# Tuning a minibinder against the helicase SUB2

The binder covers a largely helical surface on the ATP-binding domain of SUB2, an ATP-dependent RNA helicase from Debaryomyces hansenii. Hydrophobic side chains line this surface, with a glycine-containing loop and several charged residues nearby.

Target sequence: IPQSILGTDVLCQAKSGLGKTAVFVLSTLQQLDPVPGEISTLVICHTRELAYQIRNEYARFSKYMPDVKTEVFYGGTPITRDLEKLKNKDTCPHIVVATPGRLHALVTEKSIRLNNIKSFVIDECDKVLEAVDMRRDVQDIFRNTPHQKQVMMFSATLSQEIRPVCKKFMQNPLEI

The starting binder has 63 residues and meets the target with two helices: SKLEIAISLAPMILAYGYRFLIKMYKKYKKKGASDKEIKEILMDLLSMILEGVPNAFEEQLSN

Folding the sequences together gives this model.
């Protein structure tokens, strides 16, 4: 009997807190086998502030994993620093935490390769997928990732309108 | 209810946390992680579970 939630897509309605962040941070870290130059985990969130909070949780749990690299990408900073990190195998992250617009720009310029993504996460997915331009950016980003991957989405609120939008990215998700 | 959601998340944290701790012991202890460092991670996981349920309960009582 498949009792395992370890590979199942997840759609979770829960308020902000370390509990829901811990779910996807631990899920992605326990699956991660880092390969230099390969990005395997992608976390999309609405704001730079949330991106830093998520990055801090990854740093906390990966503190004793010296072969794991996490980076944050968001708008409002020179994109050239992002490009430099991505081109060098020694600095290219295994885990990317990003806002949709900047990540979409990196994908469009072909500066970020998402063909090895094993985990695709959206935190505060109602806010990310509610706006038409962010939703379009996420759809473009998602199309650049493999079909076979774990997709997880989290939000404090999930309206009847937004739930179907989230589920279009998923396969038979566990809904909480 | 917020309490029901917190209780639903605890098993997931435990399942992924257990797998994470196994990875730490099997792969990263050999690379210099100490028993103390791995215990810190365990205590953090336990804190998240023990705090999540009481916090949701307090919010429920406030309404």

Every structure and every effect on binding described here is computed, not measured. Each round mutates the best binder so far, called the incumbent, and mutations carry forward only when the variant outperforms it.

## Round 1: E40L/M48E

On binder helix 2, E40 hydrogen-bonds to target Y64, and M48 rests against target A22 and F61. The variant underperforms badly in silico, and no reliable complex emerges. A charge beside the target's phenylalanine is a plausible cause, though the lost hydrogen bond may also matter.

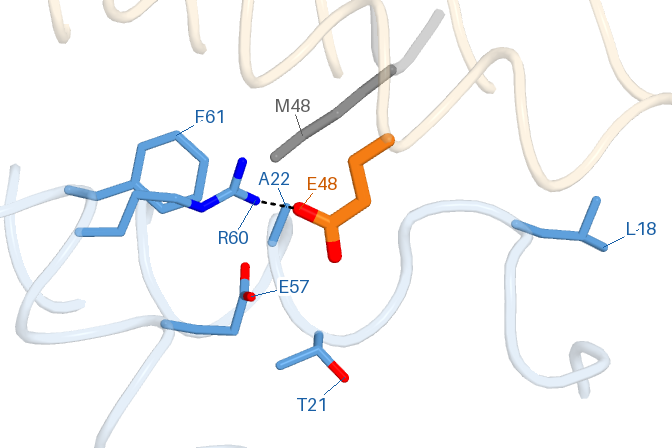
M48E near target A22, R60 and F61, with the old side chain gray, the new one orange and target residues blue. The close-ups each come from a single predicted structure, whose polar contacts are dashed; the text counts only contacts that most of the models share.

## Round 2: M48L/E59Q

Binder M48 again starts against target A22 and F61, while E59, late in helix 2, has no steady partner. This pair outperforms the incumbent by a wide margin in silico and replaces it.

L48 packs against target R60 and F61, and Q59 hydrogen-bonds to the backbone of target K15, G19 and K20. Leucine may offer a less flexible hydrophobic fit, and glutamine's amide suits exposed backbone, but this round cannot divide the credit.

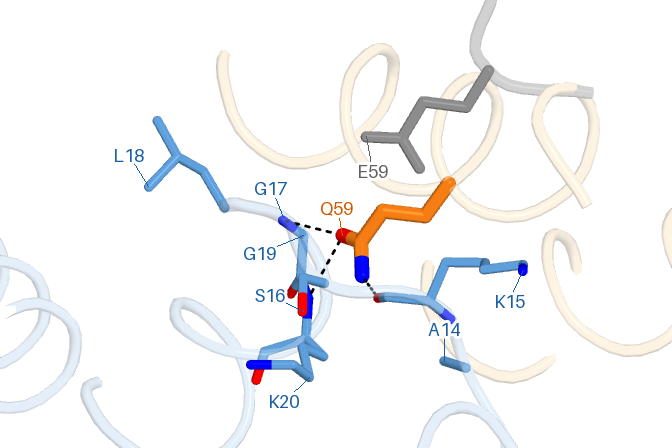
E59Q beside target K15, G19 and K20, with the old binder overlaid on the new pose.

## Round 3: I5N/I13W

In binder helix 1, I5 grazes target Q13 and A14, and I13 sits on target G19, A22 and V23. In silico, the variant heavily underperforms. It finds no dependable placement, perhaps because tryptophan is too bulky to lie so close to the target helix.

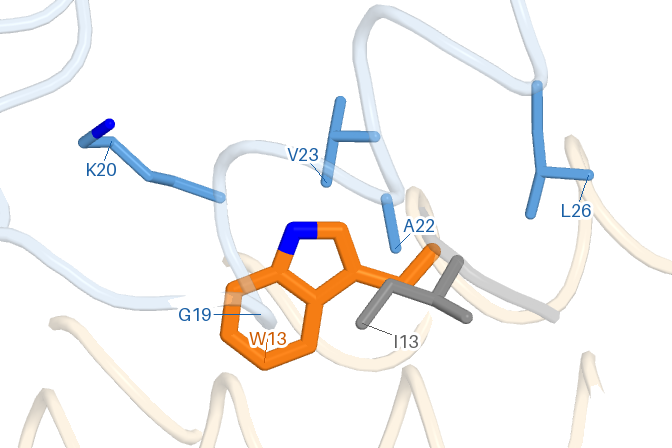
I13W overlaid on the earlier pose, near target G19, A22 and V23.

## Round 4: I5V

Binder I5, at the edge of target Q13 and A14, loses one carbon. The computed result is a tie, so isoleucine stays. Valine touches target A14 and I176 without evident benefit, suggesting a peripheral position.

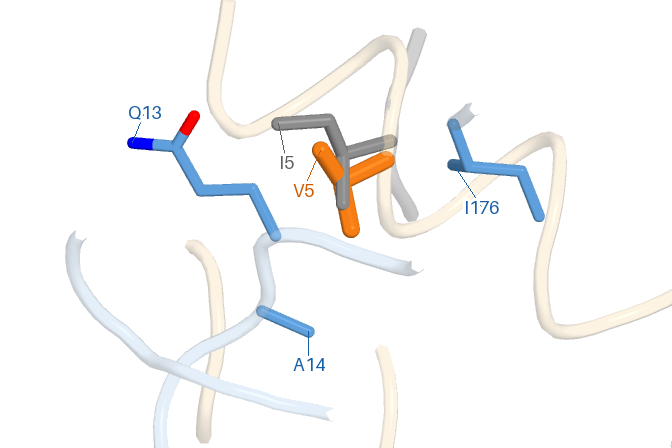
I5V beside target Q13, A14 and I176.

## Round 5: Y28I/I49V

Binder Y28 leans on target Y64 and hydrogen-bonds to its backbone, while I49 touches target L26. The variant roughly matches the incumbent in silico and is set aside. V49 still reaches target L26, but I28 has no steady contact. New hydrogen bonds from binder K23 and Q59 may compensate.

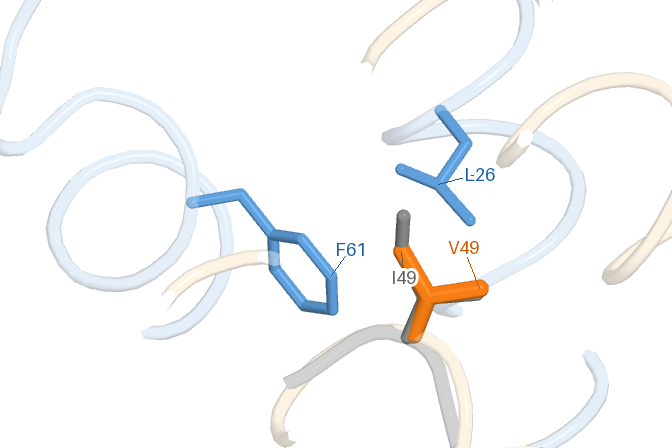
I49V near target L26 and F61.

## Round 6: I5N

A polar amide replaces binder I5, which skims target Q13 and A14. Predicted performance is essentially unchanged. N5 only brushes target I176, and its tolerance here points to I13W as the problem in round 3.

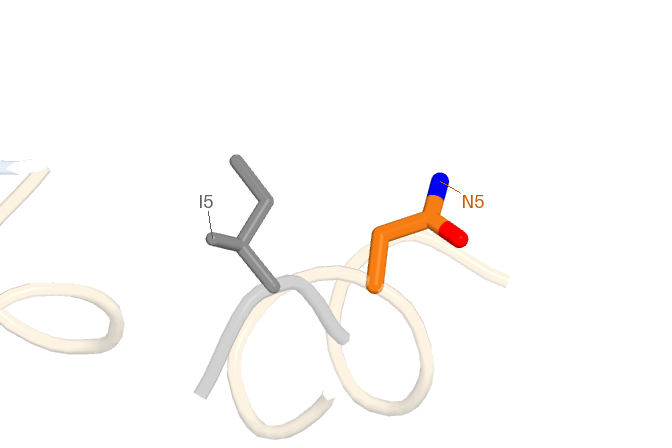
I5N, with the old binder overlaid on the new pose and no target residue close enough to draw.

## Round 7: F20I/Q59D

Binder F20 nestles among target L26, L29, Q30 and M65, and Q59 bonds to the backbone of target K15, G19 and K20. The pair underperforms sharply in silico, leaving the binder's placement uncertain. Isoleucine may underfill the ring's space, or the short, charged aspartate may suit the loop poorly.

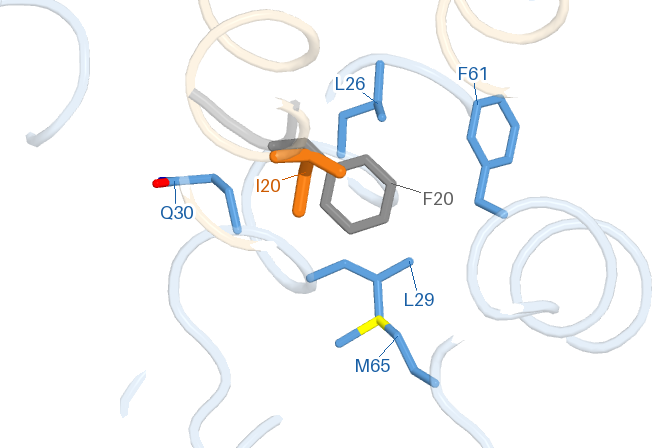
F20I overlaid on the earlier pose, among target L26, L29, Q30 and M65.

## Round 8: Q59Y

Binder Q59 lies along target K15, S16 and G17, bonding to nearby backbone. Tyrosine draws level in silico and is not adopted. It touches target K15 and S16 and bonds to the latter's backbone, so glutamine's particular hydrogen bonds appear dispensable.

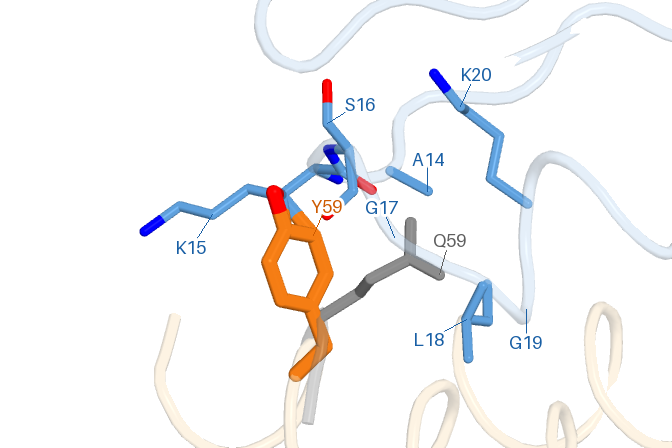
Q59Y beside target K15, S16 and G17.

## Round 9: Y16L/M24I

Binder Y16 contacts target L6, V23, L26 and S27, and hydrogen-bonds to target Q150 and the L6 backbone. Binder M24 touches target Y64 and M65. The variant underperforms by a large margin in silico.

The binder shifts, with L16 reaching only target V23 and I24 moving to target L26 and Q30. Losing tyrosine's broad ring and hydroxyl probably removes an anchor, although M24I may contribute.

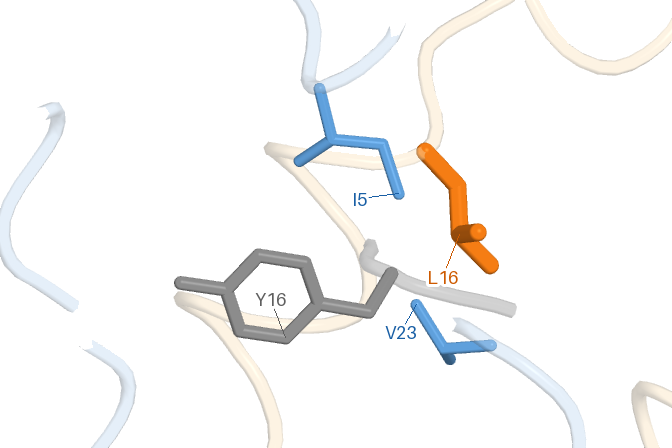
Y16L near target I5 and V23, with the old binder overlaid on the new pose.

## Round 10: I13E/N63E

Binder I13 covers target G19, A22 and V23, while the terminal N63 grazes target K15. With both glutamates, the design severely underperforms in silico and has no convincing pose. Burying a charge at position 13 seems the likelier cause.

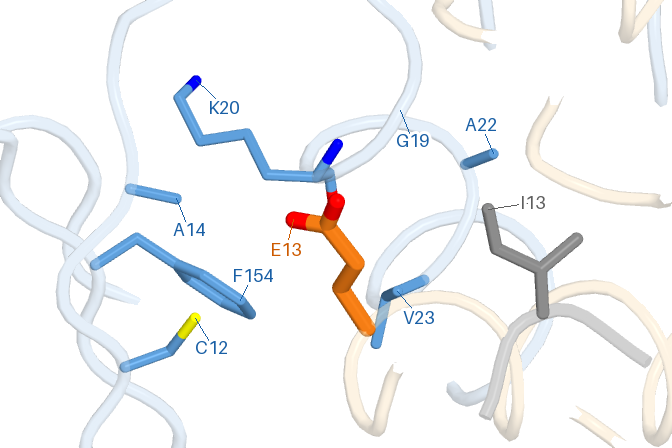
I13E overlaid on the earlier pose, near target G19, A22 and V23.

## Round 11: I13F/N63W

The same binder positions, facing target G19, A22 and V23 and target K15 respectively, now become aromatic. This variant also greatly underperforms in silico, with no settled placement. Although N63W is not tested separately, the pattern suggests that position 13 needs modest size as well as hydrophobicity.

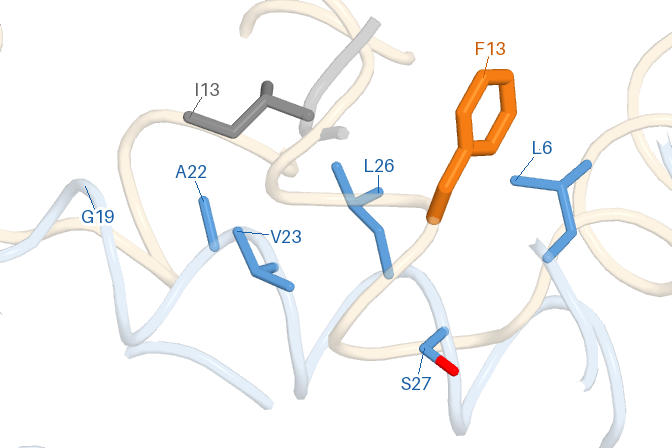
I13F overlaid on the earlier pose, near target A22, V23 and L26.

## Round 12: S8Y

The small binder residue S8, in helix 1, touches target I176. Tyrosine underperforms it drastically in silico. No trustworthy complex results, possibly because the ring has too little room.

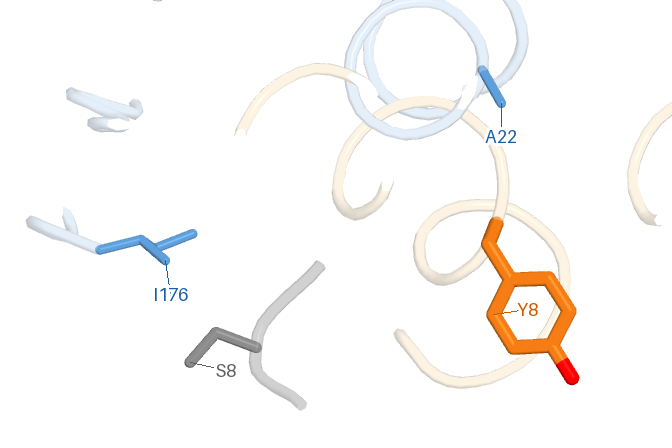
S8Y overlaid on the earlier pose, near target A22 and I176.

## Round 13: P11T

Binder P11 sits within helix 1, against target I1. The variant outperforms the incumbent in silico and takes its place. T11 hardly reaches target I1, while binder Q59 gains a hydrogen bond to the target L18 backbone. The benefit may be internal, since threonine restores the backbone NH that a helix uses and proline lacks.

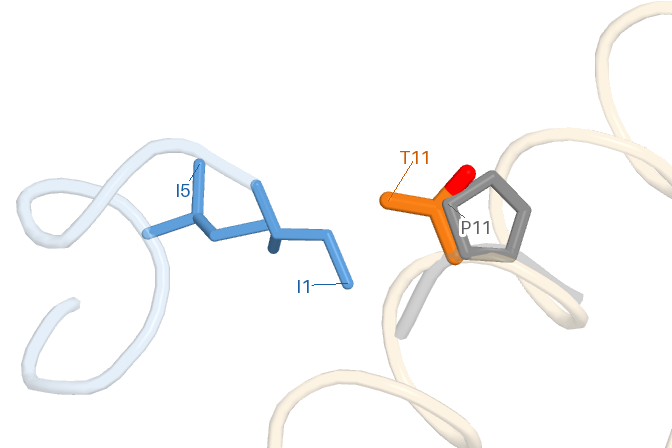
P11T near target I1 and I5.

## Round 14: K39A

Binder K39, on helix 2, makes no lasting contact with the target. Alanine underperforms steeply in silico, and the pose becomes unreliable. The contacts do not explain this result.

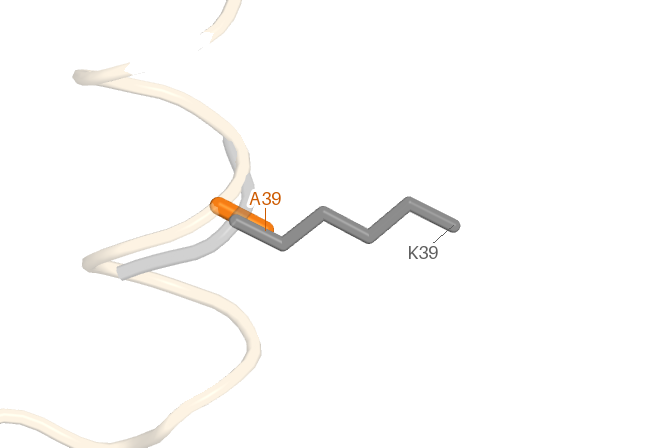
K39A overlaid on the earlier pose, with no target residue close enough to draw.

## Round 15: I7T/Q59E

Binder I7 has no steady target partner, while Q59 touches target G17 and bonds to the target L18 backbone. The pair outperforms in silico and becomes the incumbent.

T7 likewise makes no steady contact. E59 keeps glutamine's contacts and adds a bond to the target G19 backbone, whose NH may suit a carboxylate. Either mutation could supply the gain. Because this restores the starting glutamate, it also hints that M48L mattered in round 2.

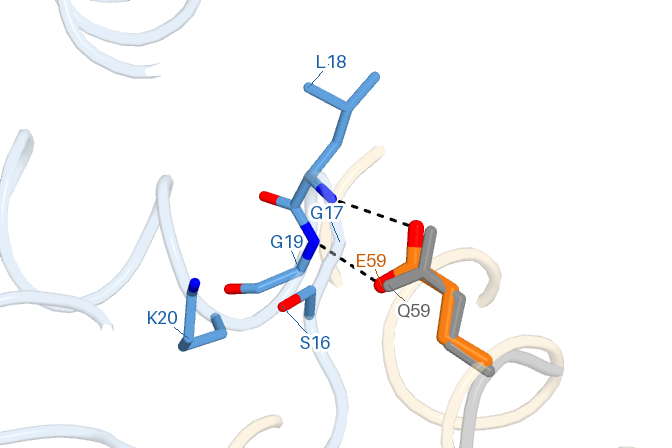
Q59E beside target G17, L18 and G19.

## Round 16: L45Y/E59V

Binder L45 rests on target Y64, and E59 bonds to the backbone of target L18 and G19. The computed outcome is about even, and the incumbent stays. Y45 packs against target F61 and Y64 and bonds to their backbones, while V59 touches only target K15. Gains at one site may offset losses at the other.

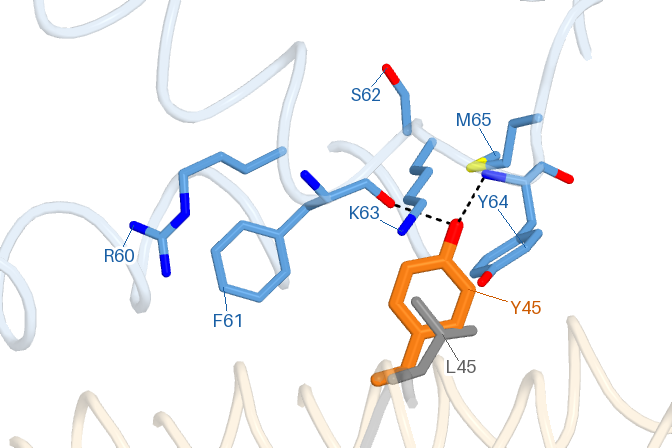
L45Y near target F61 and Y64.

## Round 17: I41M/L45R

Binder I41 and L45 both contact target Y64. The variant neither outperforms nor underperforms appreciably in silico. Both new residues keep that contact, and R45 bonds to the backbone of target R60 and F61. However, its charge lies near target K63, and binder D44 loses its salt bridge to that lysine and its hydrogen bond to target Y64, plausibly cancelling the benefit.

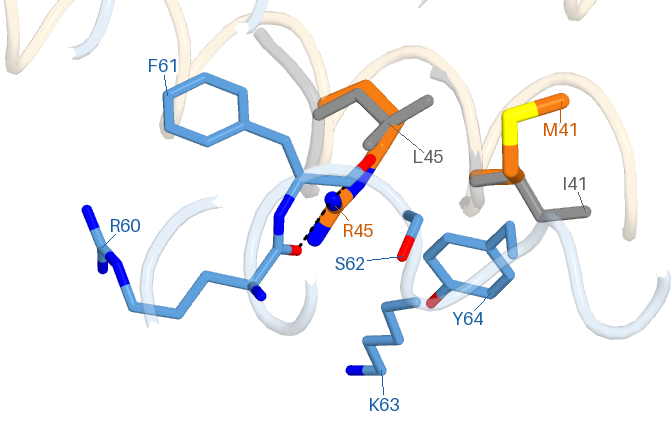
I41M/L45R near target R60, F61, K63 and Y64.

## Round 18: M12R/R19V

Binder M12 lies against target V23 and I176, and R19 against target L6 and Q30. In silico the variant falls far behind, without a credible pose. Arginine probably suits the hydrophobic patch poorly, and valine may be too short at position 19.

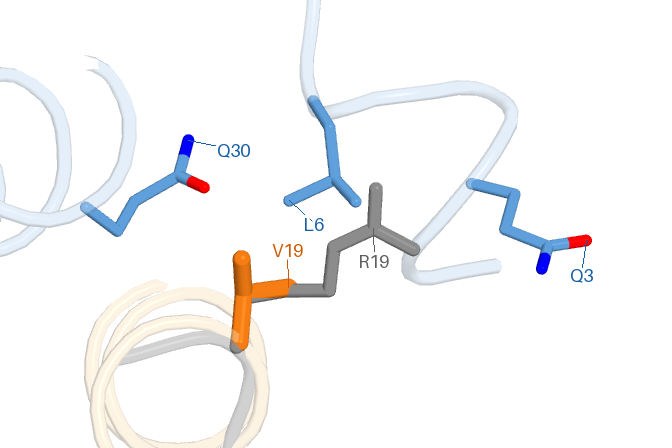
R19V overlaid on the earlier pose, near target Q3, L6 and Q30.

## Round 19: G17D/R19V

Binder G17 just reaches target L26, and R19 spans target L6 and Q30. The pair strongly underperforms in silico. D17 finds no steady partner, and V19 retains only target Q30. Binder I13 also loses target G19, and Y16 its bond to target Q150. Either mutation could be unsettling helix 1, since R19V is never tested alone.

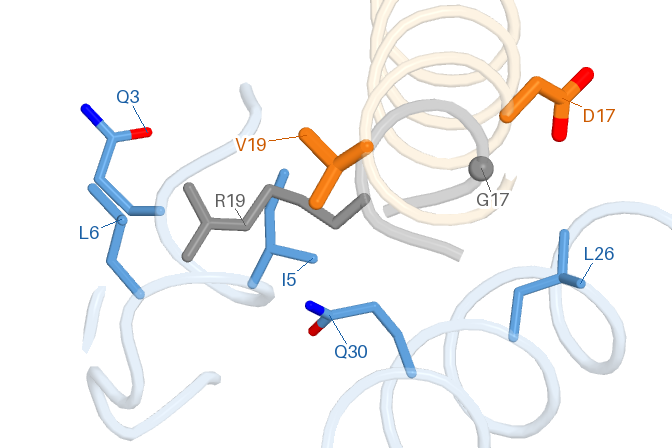
G17D/R19V near target L6, L26 and Q30.

## The final design and what the target favors

The best design is the incumbent from round 15. It carries I7T/P11T/M48L and far outperforms the start in silico, with a confidently predicted interface.

Final sequence: SKLEIATSLATMILAYGYRFLIKMYKKYKKKGASDKEIKEILMDLLSLILEGVPNAFEEQLSN

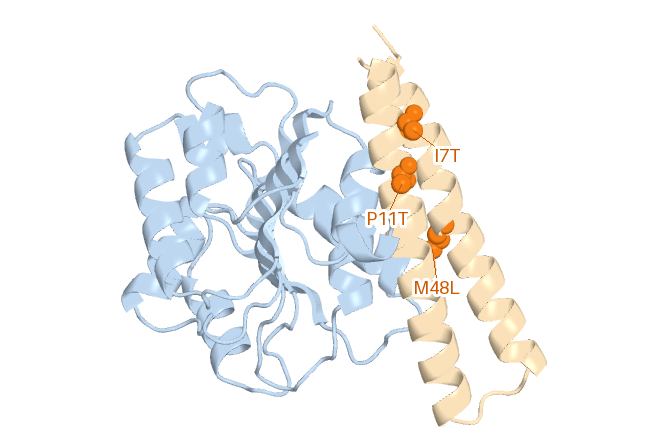
The final complex, with the target pale blue, the binder pale orange and the side chains changed by I7T/P11T/M48L as orange spheres.

The predictions favor a hydrophobic face on binder helix 1: M12 and a modestly sized I13 against target V23, Y16 reaching target Q150, and aromatic F20 beside target L26 and M65. Around these, the long binder R19 covers target L6 and Q30, while K23 and K27 pair with target D33 and D67. Much of this rests on modelled contacts and paired mutations, but threonine is favored over proline at binder position 11 on its own.

On helix 2, the predictions favor leucine at position 48 against target R60 and F61. Binder E59 meets the backbone of target L18 and G19, though this position, like 5 and 45, accepts varied side chains. The computed results argue against charge at binder positions 12, 13, 17 and 48, bulky rings at 8 and 13, smaller residues at 16, 19 and 20, and assuming that a residue without contacts, such as K39, is free to change.